# Mutating a minibinder against a MarR family regulator

The target is a MarR family transcriptional regulator from Pseudomonadota.

Target sequence: MEDVVAHCLLTRTRTISRVITSIYDSELRPHGLTSSQFSLLVRIARMKGASRADLARASHQERSTSTRNLQVVLNEGWAEEVTPDSGRSRPILISPAGRALLHAAGPAWRAAQAKARRLLGEEGAASLVSVADSLPPE

Starting binder: EEEEEEAREVLKNARDIARAFLEVFKEEVEEAKKEGDREKILRYRREFIRAFTRLVKYMMKEVKGPGAEVAREALRELIKDFEEALDRIMAQ

Co-folded model of the target and the binder:
Amino acid sequence: MEDVVAHCLLTRTRTISRVITSIYDSELRPHGLTSSQFSLLVRIARMKGASRADLARASHQERSTSTRNLQVVLNEGWAEEVTPDSGRSRPILISPAGRALLHAAGPAWRAAQAKARRLLGEEGAASLVSVADSLPPE
Amino acid sequence: EEEEEEAREVLKNARDIARAFLEVFKEEVEEAKKEGDREKILRYRREFIRAFTRLVKYMMKEVKGPGAEVAREALRELIKDFEEALDRIMAQ
Repeated sequence: MEDVVAHCLLTRTRTISRVITSIYDSELRPHGLTSSQFSLLVRIARMKGASRADLARASHQERSTSTRNLQVVLNEGWAEEVTPDSGRSRPILISPAGRALLHAAGPAWRAAQAKARRLLGEEGAASLVSVADSLPPE
Repeated sequence: EEEEEEAREVLKNARDIARAFLEVFKEEVEEAKKEGDREKILRYRREFIRAFTRLVKYMMKEVKGPGAEVAREALRELIKDFEEALDRIMAQ
């Protein structure tokens, strides 16, 4: 009974996520960004024309949370939703202002990354990345 | 003392951010001019001002301690300087 609670992977994963998120949020706060907004902008920039559904699937987040984050990014003008000629899926592209914001926030993100790596330890961080990279997409 | 260094760091960060925004804006204006798309240039101006101003105002609220009011005044002036720099880029 006590061993099951003490070694629970779910609880540990949630704890790691919350602590790491707090580190990134703290470093990004002076730039007016949450870690979620920064991550979404990076994803938009990398996927180059992903739809709302594509972005939601890639985020591994609840649909409502993904929709809310995306709406903020669009309302702020950091990304643009383009209406295609065919009326099919609407690609979402990073805007020039969004690119400028990502560029400006880069040092803060790197500082957050360094703090997270120090907290996890070299081997801990490498293991976390390796495991996460091997997980199937949703 | 630590708070004073934080205020100076905030101002330095804001200036670095302004430079990065202006570099991207200059590139986009040059592309839009080649396309003859004046409406895009005006839209980008509005978007850049909004994004930079929001970021700097957030920084103003986070700066505390001795020298915070001086730093906030410098940040307000940086917003004005930023807007003027955008206009200079558009006029080229």

All structures and binding effects here are model predictions, not experimental findings.

## Round 1

The binder receives I17M, F21L, A51K and R54N. In its first helix, I17 rests on target H31 and A104, and F21 on target A100 and L101. In its second, A51 grazes target W78 and A97, while R54 forms a salt bridge with target E76.

The set is computed to be strongly unfavorable, so the starting design remains the incumbent. No reliable binding pose emerges. Reshaped hydrophobic contacts, a crowded lysine or the missing salt bridge could each be responsible.

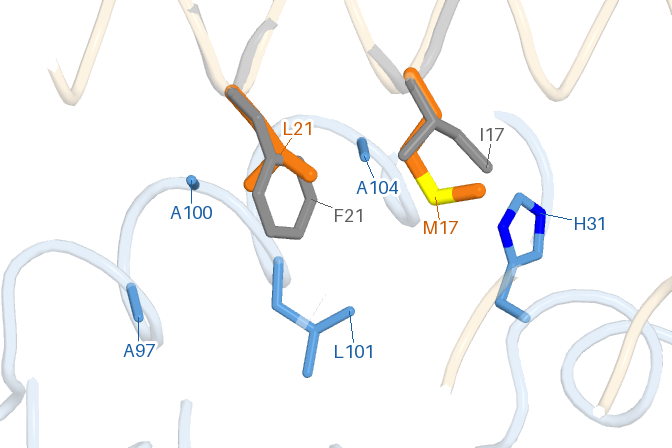
I17M and F21L overlaid on the earlier pose near target H31, A100, L101 and A104, with old side chains gray, new ones orange and target residues blue. In every panel, a dashed line is a polar contact in that particular model; the text follows the consensus of the predictions, so the two can differ.

## Round 2

The mutations are E2P, E9R, R50K and R54K. Binder E2 and E9 have no lasting target contact, R50 brushes target N75, E76 and G77, and R54 pairs with target E76.

This combination is computed to be favorable and becomes the incumbent. K54 keeps the salt bridge, K50 stays peripheral, and P2 and R9 make no steady contact. Elsewhere, binder F21 gains packing on target A104, V24 reaches target H103, and E27 pairs with target R99. The first helix may be seated better, though no single mutation can be credited.

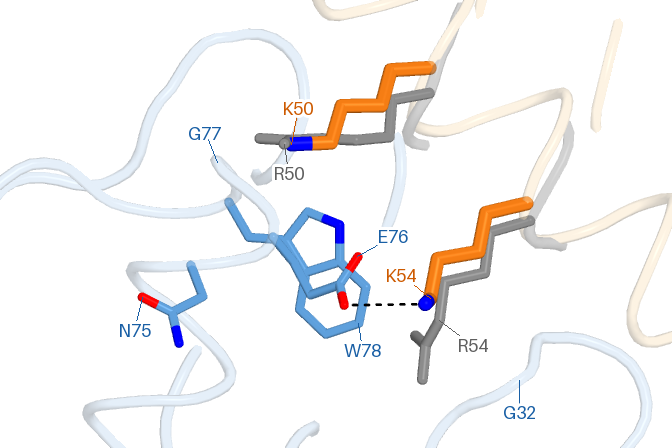
R54K and R50K beside target N75, E76, G77 and W78.

## Round 3

A20Q and E47Q come together. Binder A20 lies against target H103 and A104, while E47 sits close to the like-charged target E80.

The pair is computed to be strongly favorable, and both are carried forward. Q20 hydrogen-bonds to target H103. Q47 packs on target G77 and hydrogen-bonds to E80, plausibly turning repulsion into attraction with a neutral amide of similar size. Binder K50 and K54 gain packing on target E76 and W78, respectively, while the first helix sheds some contacts. Either mutation may contribute.

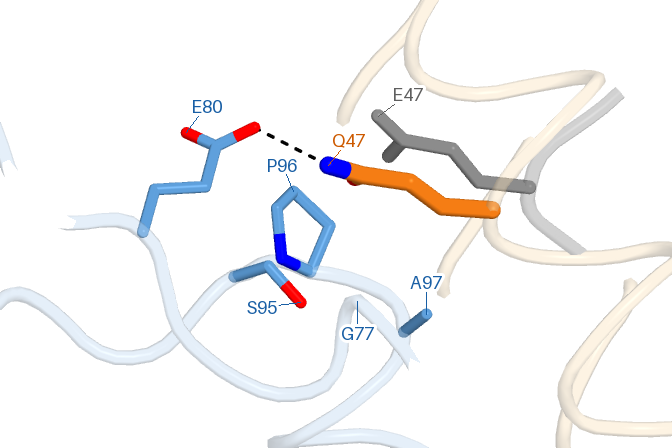
E47Q near target G77 and E80.

## Round 4

Next are V24W and K54G. Binder V24 sits on target P96 and A100; K54 lies along target E76 and W78 and forms a salt bridge with E76.

The result is computed to be strongly unfavorable, and the incumbent stays. W24 contacts target R99, A100 and H103 but leaves P96, while G54 scarcely reaches E76. Binder E28 also loses its salt bridge to target R99. Glycine removes a charged side chain and tends to destabilize helices, and tryptophan may be too bulky here.

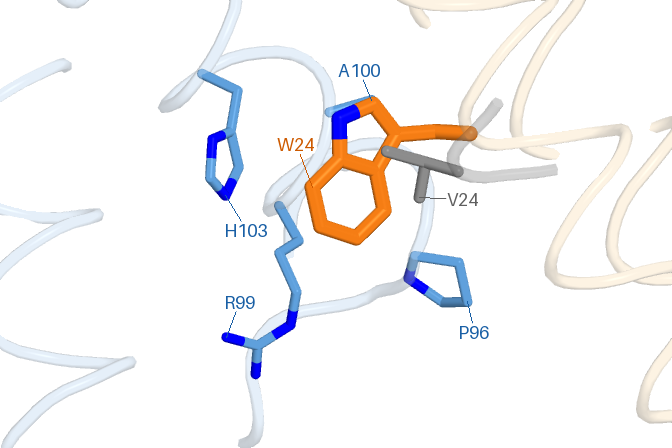
V24W among target P96, R99, A100 and H103.

## Round 5

This round tests K50H and L55Q. Binder K50 hydrogen-bonds to the backbone of target N75 and packs on E76, while L55 leans on target H31.

The change is computed to be neutral and is not kept. H50 hydrogen-bonds to target E76, and Q55 to H31 and the backbone of P30. The new bonds may merely repay the cost of taking polar groups out of water.

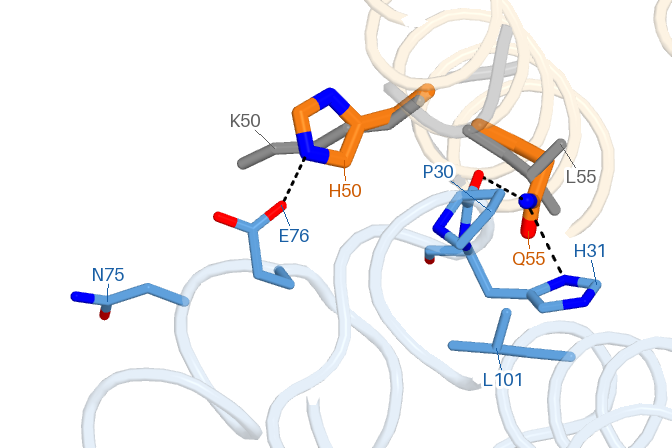
L55Q and K50H with target P30, H31, N75 and E76.

## Round 6

The binder takes F21I, V24N, Y44K and E62K. F21 covers target A100 and L101, V24 meets target P96 and A100, Y44 rests on P96, and E62 grazes target R29.

Together they are computed to be strongly unfavorable, leaving the incumbent in place. The model finds no dependable pose. Shrinking or polarizing several side chains over one nonpolar patch probably undermines packing, and K62 could be repelled by target R29.

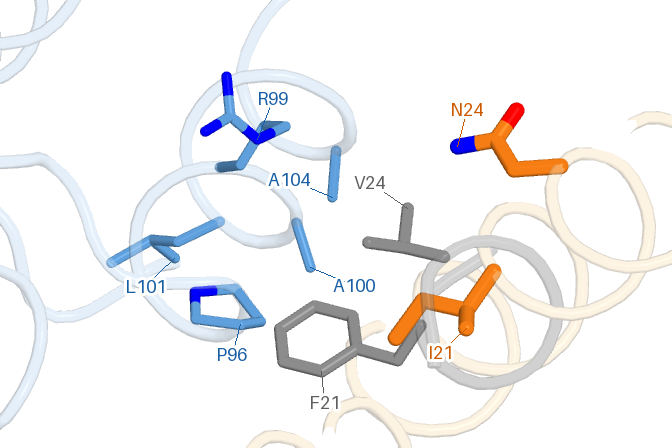
F21I and V24N near target P96, A100, L101 and A104.

## Round 7

I17Y is paired with Q20N. Binder I17 touches target A104, and Q20 packs against and hydrogen-bonds to target H103.

The pair is computed to be strongly unfavorable and is dropped. Y17 gains a hydrogen bond to target H31, while the shorter N20 touches H103 without bonding to it. Tyrosine's bulk or asparagine's poorer fit in a helix may matter, but the contacts alone do not explain so large an effect.

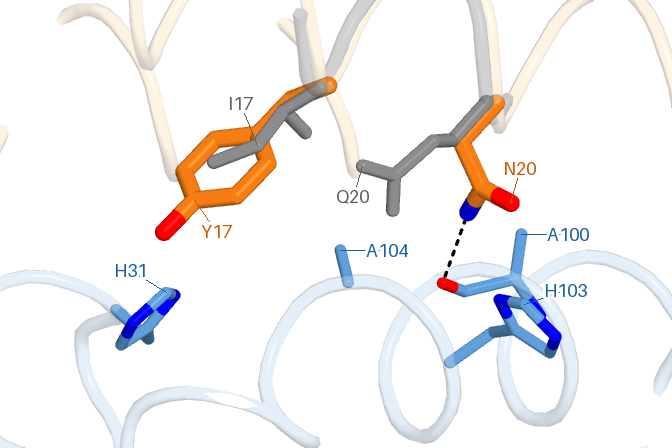
I17Y and Q20N beside target H31, H103 and A104.

## Round 8

The mutations are I17L, Q20K, F48P and L55D. Binder I17 contacts target A104, Q20 bonds to target H103, F48 spans target P96, A97 and A100, and L55 meets target H31.

This set is computed to be strongly unfavorable, so the incumbent holds. No convincing pose is found. Proline is a natural suspect, since it removes an aromatic contact and disrupts helical hydrogen bonding, but its effect is not isolated.

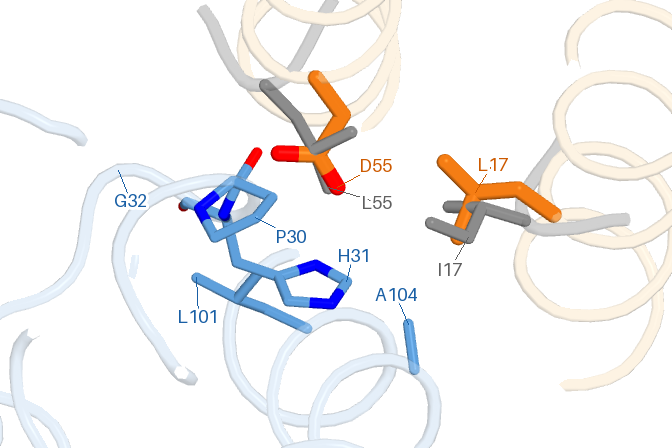
L55D and I17L near target P30, H31, L101 and A104.

## Round 9

E28R accompanies F48Y. Binder E28 packs on target P96 and pairs with R99, while F48 lies over target P96, A97 and A100.

The outcome is computed to be strongly unfavorable, and neither mutation is retained. The binder has no well-defined pose. R28 would put a positive charge near target R99, and Y48 would bring a hydroxyl to a nonpolar surface; either could be costly.

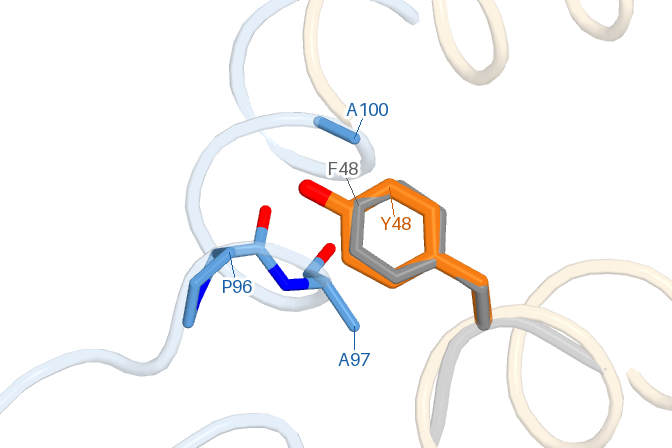
F48Y overlaid on the earlier pose at target P96, A97 and A100.

## Round 10

Here the mutations are E28A and Y58V. Binder E28 contacts target P96 and forms a salt bridge with R99; Y58 rests on target P30 and G32.

The pair is computed to be favorable and becomes the incumbent. A28 still touches P96 and V58 still touches P30, but the salt bridge and G32 contact are gone. Smaller side chains may let the helices settle more comfortably, although the contacts offer no clear explanation.

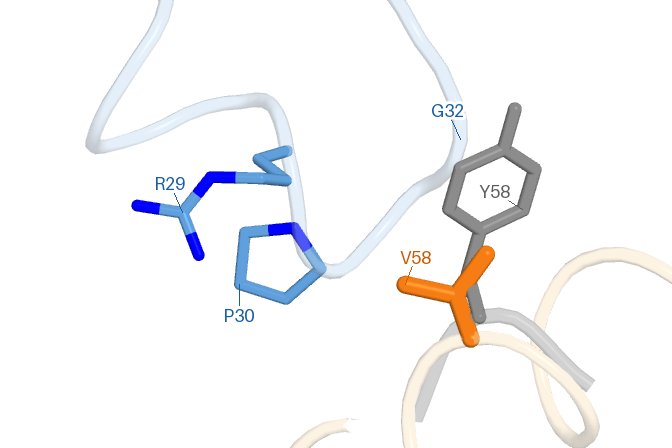
Y58V beside target R29, P30 and G32.

## Round 11

N13A and D16S alter first-helix binder residues that have no persistent target contact.

Their effect is computed to be neutral, and the incumbent is unchanged. Neither replacement engages the target, which probably explains the indifference.

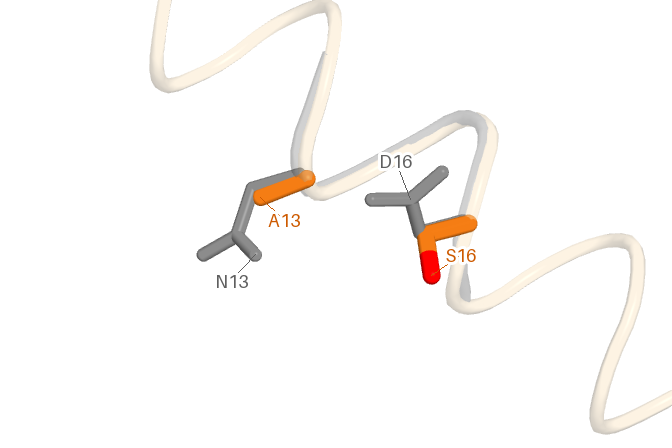
N13A and D16S, with no target residue close enough to draw.

## Round 12

Y44W comes with K50E. Binder Y44 packs on target P96, while K50 bonds to the backbone of target N75 and lies against E76.

The variant is computed to be unfavorable and is set aside. W44 keeps the P96 contact, but E50 disengages and binder K54 loses its packing on target W78. Glutamate cannot donate lysine's hydrogen bond and may be repelled by E76, though tryptophan could share the blame.

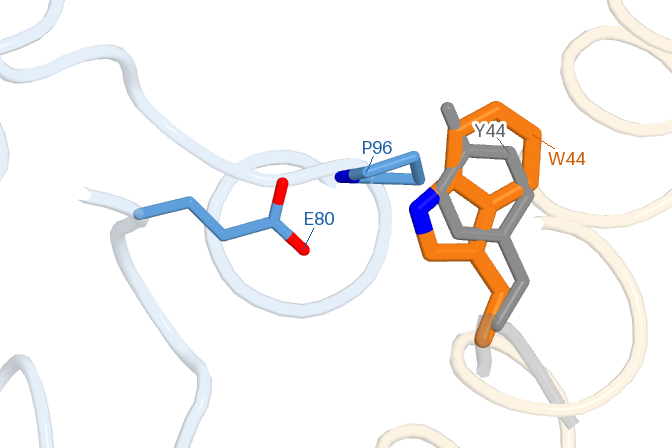
Y44W near target E80 and P96.

## Round 13

N13A returns, now with I41V in the second helix. Neither original binder residue steadily contacts the target.

The combination is computed to be neutral, so it is not adopted. A13 and V41 likewise stay out of the interface, apparently without disturbing it.

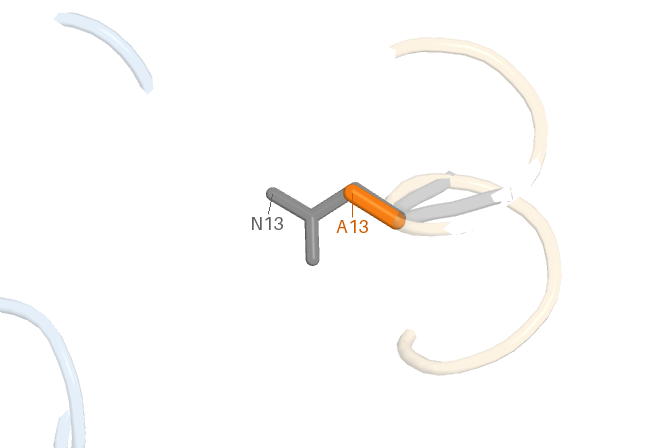
N13A, with no target residue near enough to show.

## Round 14

The binder receives L55V, K61R, G67Q and M90K. L55 packs on target H31, whereas K61 in the second helix, G67 in a loop and M90 in the third helix lack stable target contacts.

These mutations are computed to be neutral, and the incumbent stands. V55 preserves the H31 contact and the others make no steady ones, suggesting that a smaller side chain suffices at position 55.

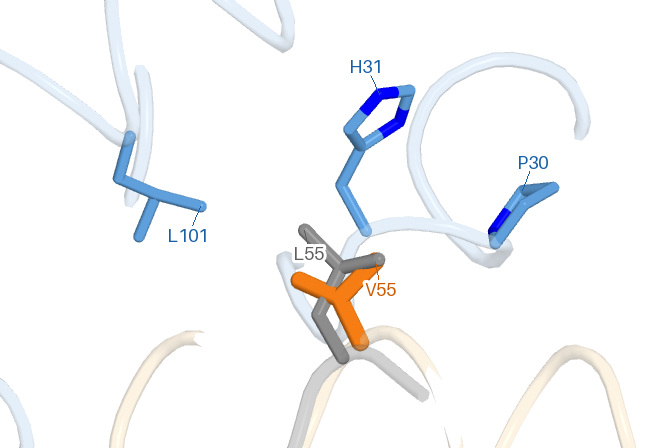
L55V near target P30, H31 and L101.

## Round 15

F48W and L55F enlarge binder residues in the second helix. F48 sits on target P96, A97 and A100, and L55 on target H31.

The pair is computed to be strongly unfavorable and is discarded. No trustworthy pose results, perhaps because the larger rings hold the helix off the target. Every variant replacing F48 has lost its pose, though always alongside other mutations.

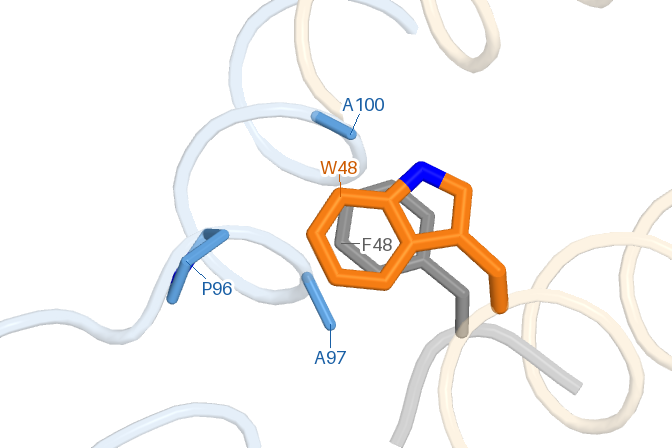
F48W at target P96, A97 and A100.

## Round 16

V24T is combined with R72L. Binder V24 contacts target P96 and A100, while R72 in the third helix has no steady target partner.

The net effect is computed to be neutral; the incumbent remains. T24 keeps A100 but loses P96, and L72 makes no lasting contact. Threonine's valine-like shape probably makes it tolerable.

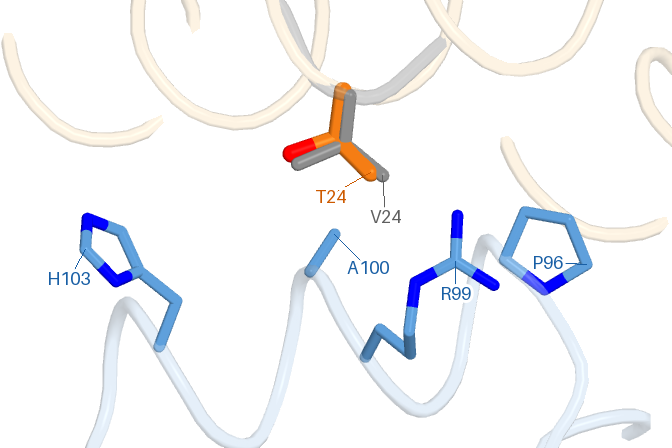
V24T near target P96 and A100.

## Round 17

The mutations are V24L, Q47Y, K50R and L55M. Binder V24 packs on target P96 and A100, Q47 touches target G77 and bonds to E80, K50 engages target N75 and E76, and L55 meets target H31.

This set is computed to be neutral and is not carried forward. L24 retains A100, Y47 still bonds to E80, R50 still bonds to the N75 backbone, and M55 stays on H31. Binder Q20 regains a hydrogen bond to target H103, while K54 loses packing on E76 and W78. The replacements appear to do much the same jobs as the originals.

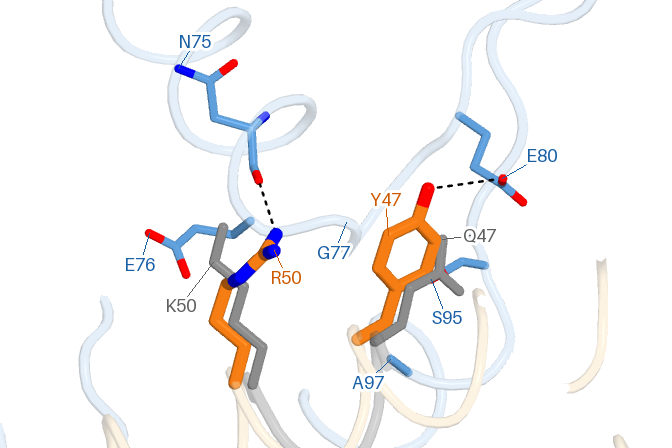
Q47Y and K50R near target N75, E76, G77 and E80.

## What this target wants from a binder

The best design comes from round 10 and carries E2P, E9R, A20Q, E28A, E47Q, R50K, R54K and Y58V. It is computed to be strongly favorable relative to the start, with a confidently predicted interface.

Final binder: EPEEEEARRVLKNARDIARQFLEVFKEAVEEAKKEGDREKILRYRRQFIKAFTKLVKVMMKEVKGPGAEVAREALRELIKDFEEALDRIMAQ

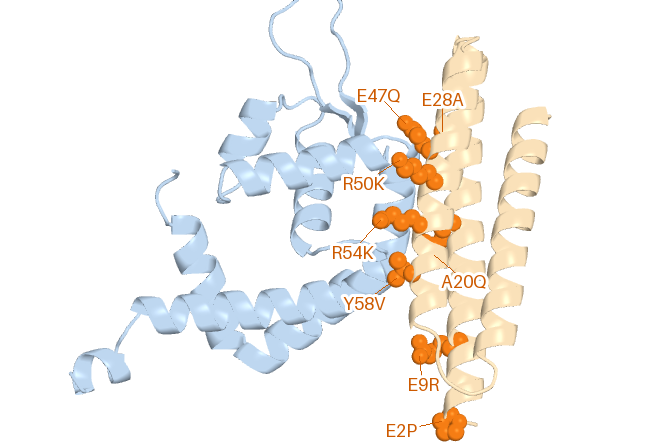
The final complex, with the target pale blue, the binder pale orange and side chains that differ from the start as orange spheres.

The predictions favor nonpolar packing on the target helix bearing P96, A97, A100, L101 and A104, supplied by binder I17, F21, V24, A28, Y44 and F48. Isoleucine at 17 and phenylalanine at 21 and 48 look safest, although no replacement was tested alone. Position 24 tolerates threonine or leucine, while variants with tryptophan or asparagine fare badly.

Around target N75, E76 and E80, they favor positive charges and hydrogen-bond donors. Binder R43 pairs with E80, K54 pairs with E76 and packs on W78, and K50 bonds to the N75 backbone. Position 47 suits a neutral donor, glutamine or tyrosine, and position 50 also accepts histidine or arginine.

At target R29, P30 and H31, the modelled partners are binder E62, V58 and L55, respectively, with position 55 also accepting valine, methionine or glutamine. Binder Q20 arrives with a large predicted gain, but its bond to target H103 is absent from the final model.

The predictions argue against acids facing target E76 or E80, positive charges facing target R29 or R99, proline or glycine within the binding helices, and extra bulk at binder positions 17 and 48. Added hydrogen bonds alone do not guarantee stronger predicted binding.